Side-chain swaps in an antibody Fv directed at a DNA protection protein

The target was the DNA starvation/stationary phase protection protein from Eubacteriales.

Target sequence: MNLINKLNIFLADQQIFYVKLHNLHWYLAGSSFFTLHAKFEELYNQTATVADDVAERILALGGKPIGSVKKALEVSGVRELDDTKIAGQEAVNVLLADVKAFNEASKEIRGLAGEAGDGVTEDQFNGYVGAYEKLIWMLEAYLEK

Starting Fv, numbered sequentially along each chain: VH: QVQLVQSGAELKKPGSSVKVSCKASGYTFTDYDMNWVKQAPGQGLEWIGRIDPENGETHYNQDFKDKATLTVDKSTNTAYMELSSLRSEDTAVYYCARKGLVGKYDWGQGTLVTVSS VL: DIQMTQSPSTLSASVGDRVTITCKASENGDIVVSWYQQKPGKAPKLLIYGDDILATGVPSRFSGSGSGTDFTLTISSLQPDDFATYYCGQRDDNTWTFGQGTKVEVK

All structures and binding outcomes were computed rather than measured.

Step 1. According to the structural model, VH G103F/VL D92Q greatly decreased binding. VH Gly103 in CDR-H3 had made a backbone hydrogen bond with target Glu74, while VL Asp92 in CDR-L3 had only grazed target Lys70. The variant could not be placed reliably. A phenyl ring may not fit where glycine approached so closely.

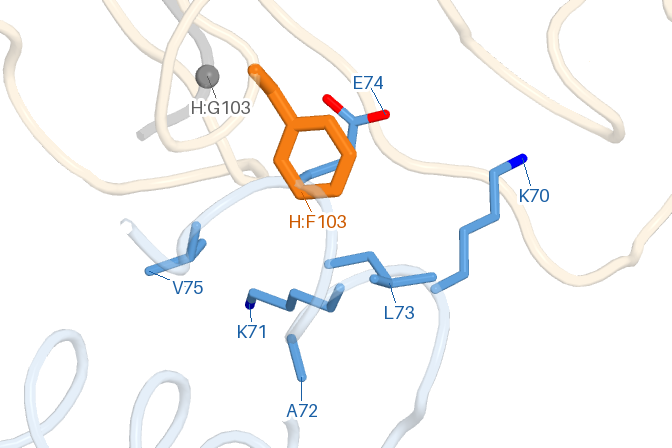
VH G103F overlaid on the earlier pose near target Lys70 to Val75, with the old side chain gray, the new one orange and target residues blue. Only one of the repeated predictions is pictured each time, with dashes for its possible hydrogen bonds; the text follows the consensus of the predictions, so the two can differ.

Step 2. As a result of VH V102N/VL V32W, much predicted affinity was lost. VH Val102 had bonded backbone to backbone with target Ser76, and VL Val32 in CDR-L1 had nestled against target Lys70, Lys71 and Glu74. No dependable complex emerged, possibly because tryptophan overfilled the space among those three.

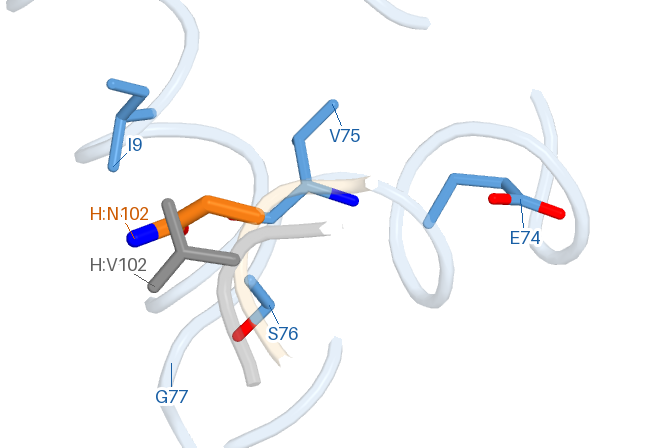
VH V102N near target Glu74, Val75, Ser76 and Gly77.

Step 3. With VH D31G/VL D51Y, predicted affinity fell sharply. VH Asp31 in CDR-H1 had formed a salt bridge with target Arg79, and VL Asp51 in CDR-L2 another with target Lys71. Removing both charges probably explained why the binding mode became uncertain.

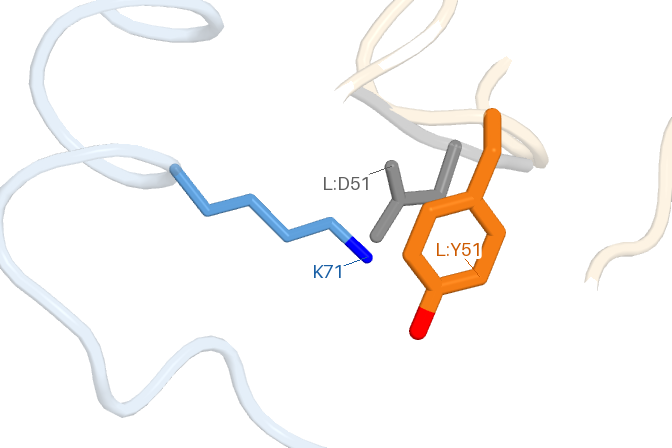
VL D51Y beside target Lys71.

Step 4. For VH V102G/VL I53F, the computed binding call was greatly improved, and this variant became the working design. VH Gly102 kept the Ser76 bond, which needs no side chain. In CDR-L2, VL Ile53 had touched target Ile9 and Val75; phenylalanine also reached Asn5, Asn8 and Ile66. Wider coverage of this partly hydrophobic patch plausibly outweighed the loss of VL Gly50's hydrogen bond and VL Asp51's packing, both with Lys71, although neither swap was tested alone.

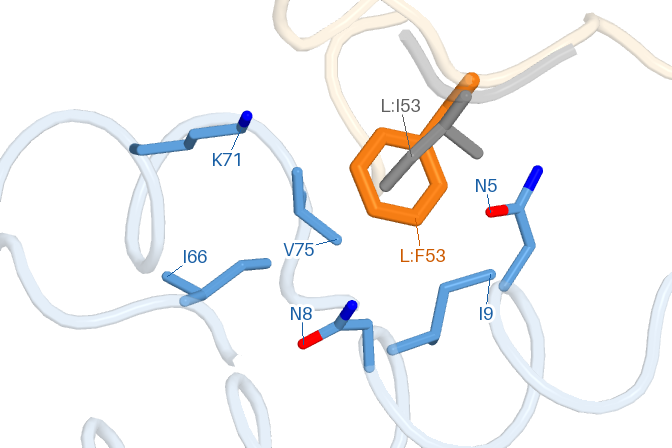
VL I53F among target Asn5, Asn8, Ile9, Ile66, Lys71 and Val75.

Step 5. Checked computationally, VL D30G/I31R looked like a downgrade. In CDR-L1, VL Asp30 had rested against target Lys70 and hydrogen-bonded to it through the backbone, whereas glycine hardly reached it. Arginine, replacing a marginal isoleucine contact, put a probably repulsive charge near that lysine. VL Val32 and Arg91 also lost Lys70, though VL Gly50 regained its bond to Lys71.

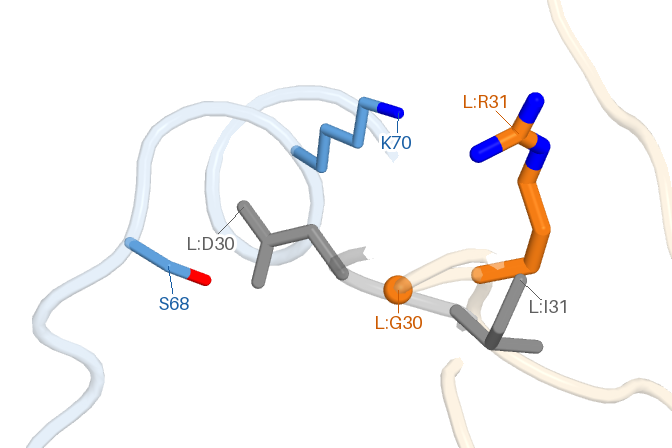
VL D30G/I31R near target Ser68 and Lys70.

Step 6. In the model, VH G102L/VL Y49H decreased binding severely. VH Gly102 had held target Ser76, and the framework residue VL Tyr49 had lain against target Val75. No credible pose remained. Leucine may have crowded the backbone pairing, or the smaller, more polar histidine may have covered valine poorly.

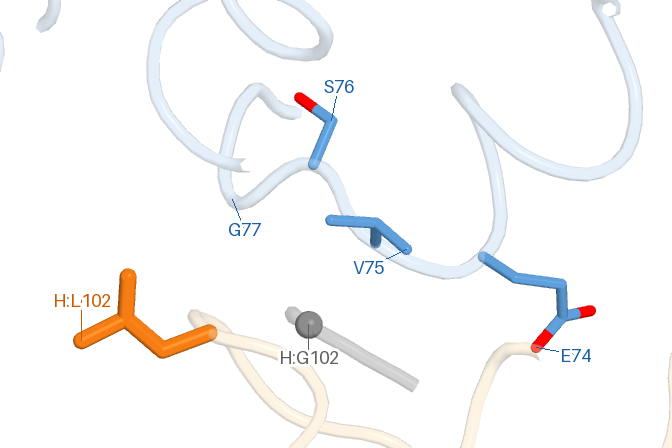
VH G102L overlaid on the earlier pose near target Glu74 to Gly77.

Step 7. Following VH L101P/VL F53I, predicted affinity was lost. In CDR-H3, VH Leu101 had contacted target Gly77 and Arg79, but proline reached only Gly77. VL Ile53 kept Asn5, Ile9 and Val75 while giving up Asn8 and Ile66. Both swaps reduced packing, and a restored bond from VL Gly50 to Lys71 apparently did not compensate.

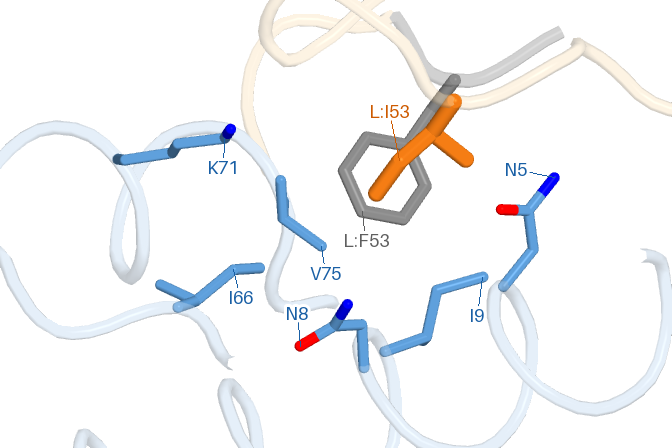
VL F53I among target Asn5, Asn8, Ile9, Ile66 and Val75.

Step 8. With VH L101P/G102S, modelled affinity fell. VH Ser102 preserved the backbone bond to target Ser76, while VH Pro101 again missed target Arg79. Two weaker variants now shared the proline, suggesting that leucine's reach mattered.

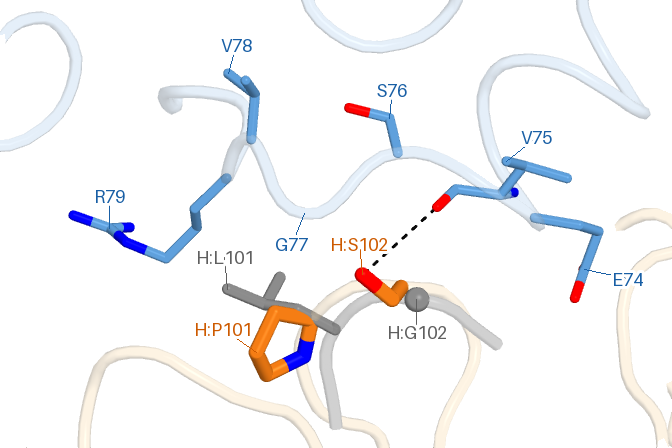
VH L101P/G102S along target Glu74 to Arg79.

Step 9. The predicted call for VH G102S/VL F53G was greatly weakened relative to the working design, and the complex could not be modelled with confidence. VH Ser102 had maintained the Ser76 bond in step 8, so the likelier cause was removal of the VL Phe53 ring from the target patch around Ile9, Ile66 and Val75.

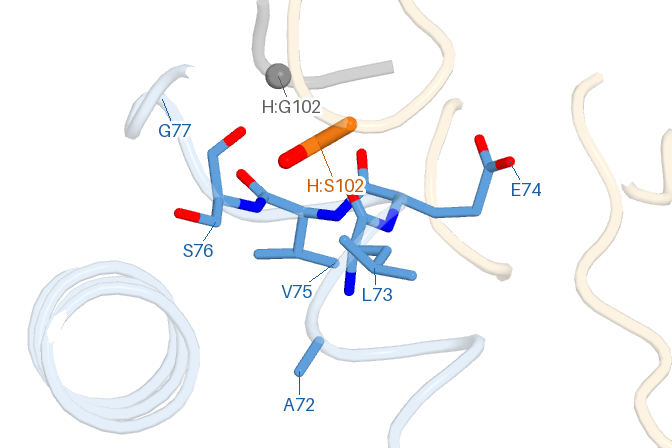
VH G102S overlaid on the earlier pose near target Ala72 to Gly77.

Step 10. On computation, VH G103K/VL D52F looked like a major downgrade, with no trustworthy placement. VH Gly103 by now only brushed target Glu74, and VL Asp52 in CDR-L2 had formed a salt bridge with target Lys71. Phenylalanine could not supply that charge. Lysine might have paired with Glu74 but perhaps lacked room.

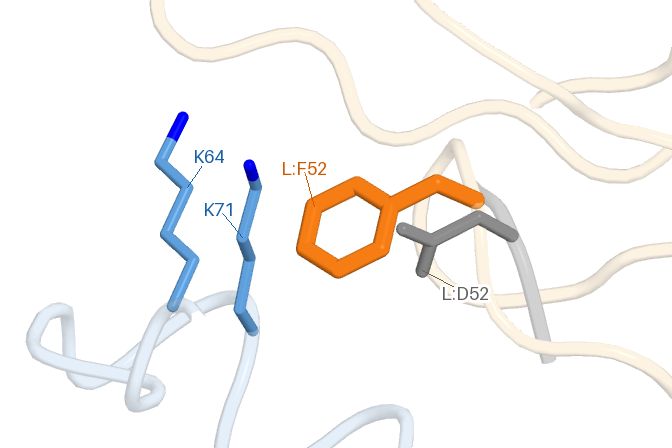
VL D52F near target Lys64 and Lys71.

Step 11. According to the model, VH D31N/VL Y49P markedly decreased binding and left the pose unresolved. Asparagine retained the size of VH Asp31 but lacked the charge that had paired with target Arg79. Proline removed the VL Tyr49 ring from target Val75 and may also have distorted the framework.

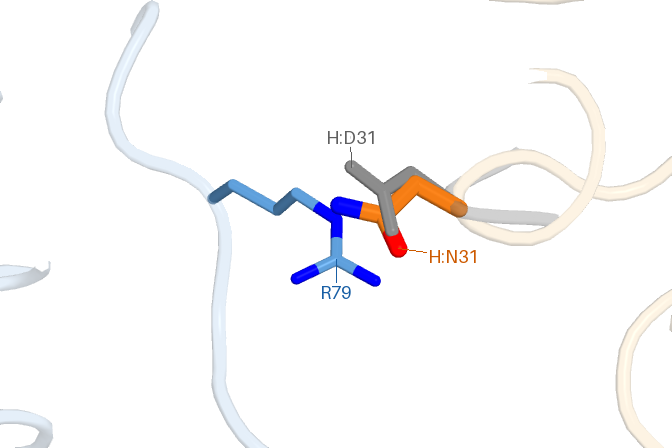
VH D31N overlaid on the earlier pose beside target Arg79.

Step 12. As a result of VH G103H/VL R91N, predicted affinity dropped steeply, and no convincing complex formed. VL Arg91 in CDR-L3 had bonded to target Lys70 through its backbone, so that contact did not explain a side-chain preference. All three larger residues tried at VH Gly103, next to target Glu74, had now fared badly, consistent with crowding, though each came with another swap.

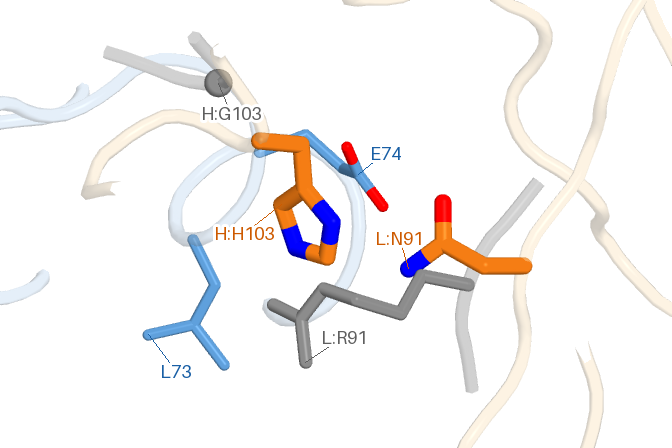
VH G103H/VL R91N near target Leu73 and Glu74.

Step 13. With VH L101Q/VL D51G, computed affinity fell substantially, and the pose was uncertain. Glutamine put a polar amide where VH Leu101 had lain against target Gly77 and Arg79, while glycine removed VL Asp51's salt bridge with target Lys71. Either change could have been responsible.

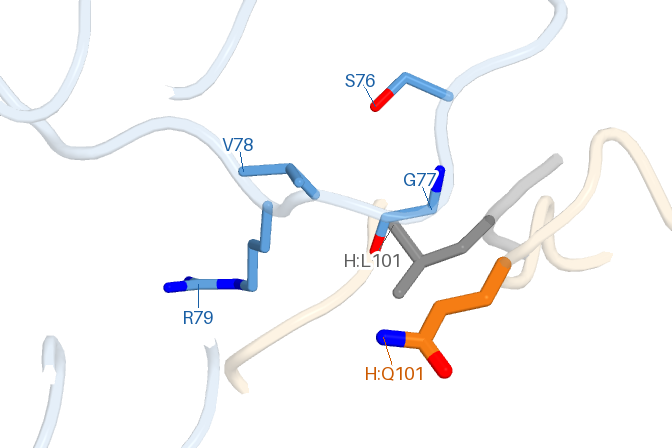
VH L101Q overlaid on the earlier pose near target Ser76 to Arg79.

Step 14. For VH Y32D/VL D52E, the predicted call was improved, and both swaps were carried into the working design. In CDR-H1, VH Tyr32 had scarcely contacted target Arg79, whereas aspartate formed a salt bridge with it. VL Glu52 kept the existing bridge to target Lys71 with a longer side chain. The added charge pair was the more evident explanation, though it was not isolated.

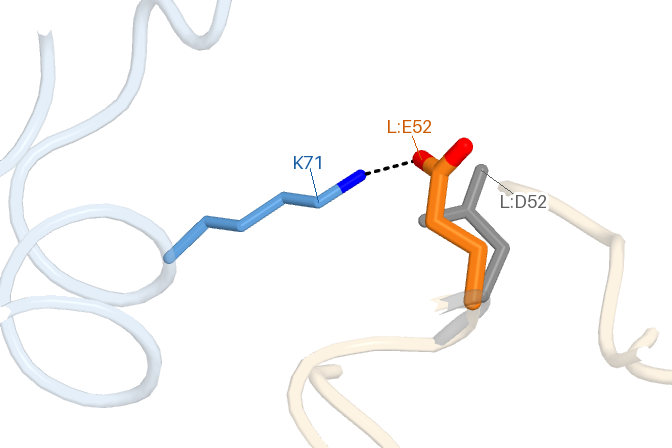
VL D52E beside target Lys71.

Step 15. Assessed computationally, VL D30N/D51Y looked like a large downgrade. VL Asn30 kept the backbone bond to target Lys70 but no longer packed against it. VL Tyr51 still lay against target Lys71, trading a salt bridge for a hydrogen bond. Neutral polar groups therefore seemed poor substitutes for acids beside these lysines.

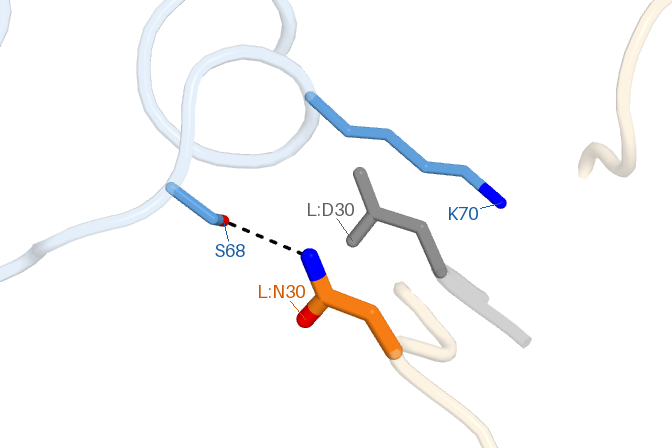
VL D30N near target Ser68 and Lys70.

Step 16. In the model, VL V32A/Y49K strongly decreased binding. VL Ala32 retained target Glu74 but lost Lys70 and Lys71. VL Lys49 only skimmed Glu74 and Val75, where tyrosine had covered Val75, and VH Arg98 came near the like-charged target Arg79. Hydrogen bonds gained from VH Gly103 to Glu74 and from VL Asp30 to target Ser68 apparently could not offset these changes.

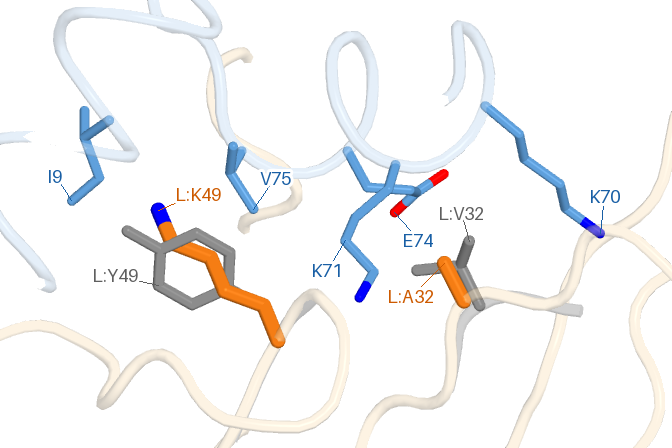
VL V32A/Y49K near target Ile9, Lys70, Lys71, Glu74 and Val75.

The best design overall came from step 14 and carried VH Y32D/V102G and VL D52E/I53F. It was predicted to bind far better than the starting Fv, with moderate confidence in the modelled interface.

Final sequence: VH: QVQLVQSGAELKKPGSSVKVSCKASGYTFTDDDMNWVKQAPGQGLEWIGRIDPENGETHYNQDFKDKATLTVDKSTNTAYMELSSLRSEDTAVYYCARKGLGGKYDWGQGTLVTVSS VL: DIQMTQSPSTLSASVGDRVTITCKASENGDIVVSWYQQKPGKAPKLLIYGDEFLATGVPSRFSGSGSGTDFTLTISSLQPDDFATYYCGQRDDNTWTFGQGTKVEVK

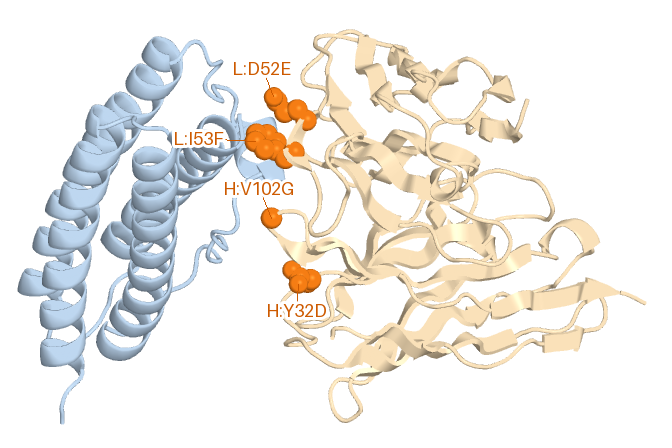
The final complex, with the target pale blue, the binder pale orange and side chains differing from the start shown as orange spheres.

Although swaps were only tested in pairs, the predictions favored acids facing the target's basic residues: VL Asp30 at Lys70, VL Asp51 and Glu52 at Lys71, and VH Asp31 and Asp32 at Arg79. In the final model VH Asp32 supplied that salt bridge, Asp31 contributed packing and a backbone bond, and VH Lys99 paired with target Glu74.

They also favored nonpolar coverage from VL Phe53 over Ile9, Ile66 and Val75, VL Tyr49 on Val75, VL Val32 among Lys70, Lys71 and Glu74, and VH Leu101 across Gly77 and Arg79. Backbone bonds from VH 102 to Ser76 and VL Arg91 to Lys70 completed the interface, with glycine at both VH 102 and 103 in the best design. The predictions argued against neutralizing the acids, adding positive charge near Lys70, shrinking the packing residues, or introducing bulk at VH 102, VH 103 or VL 32.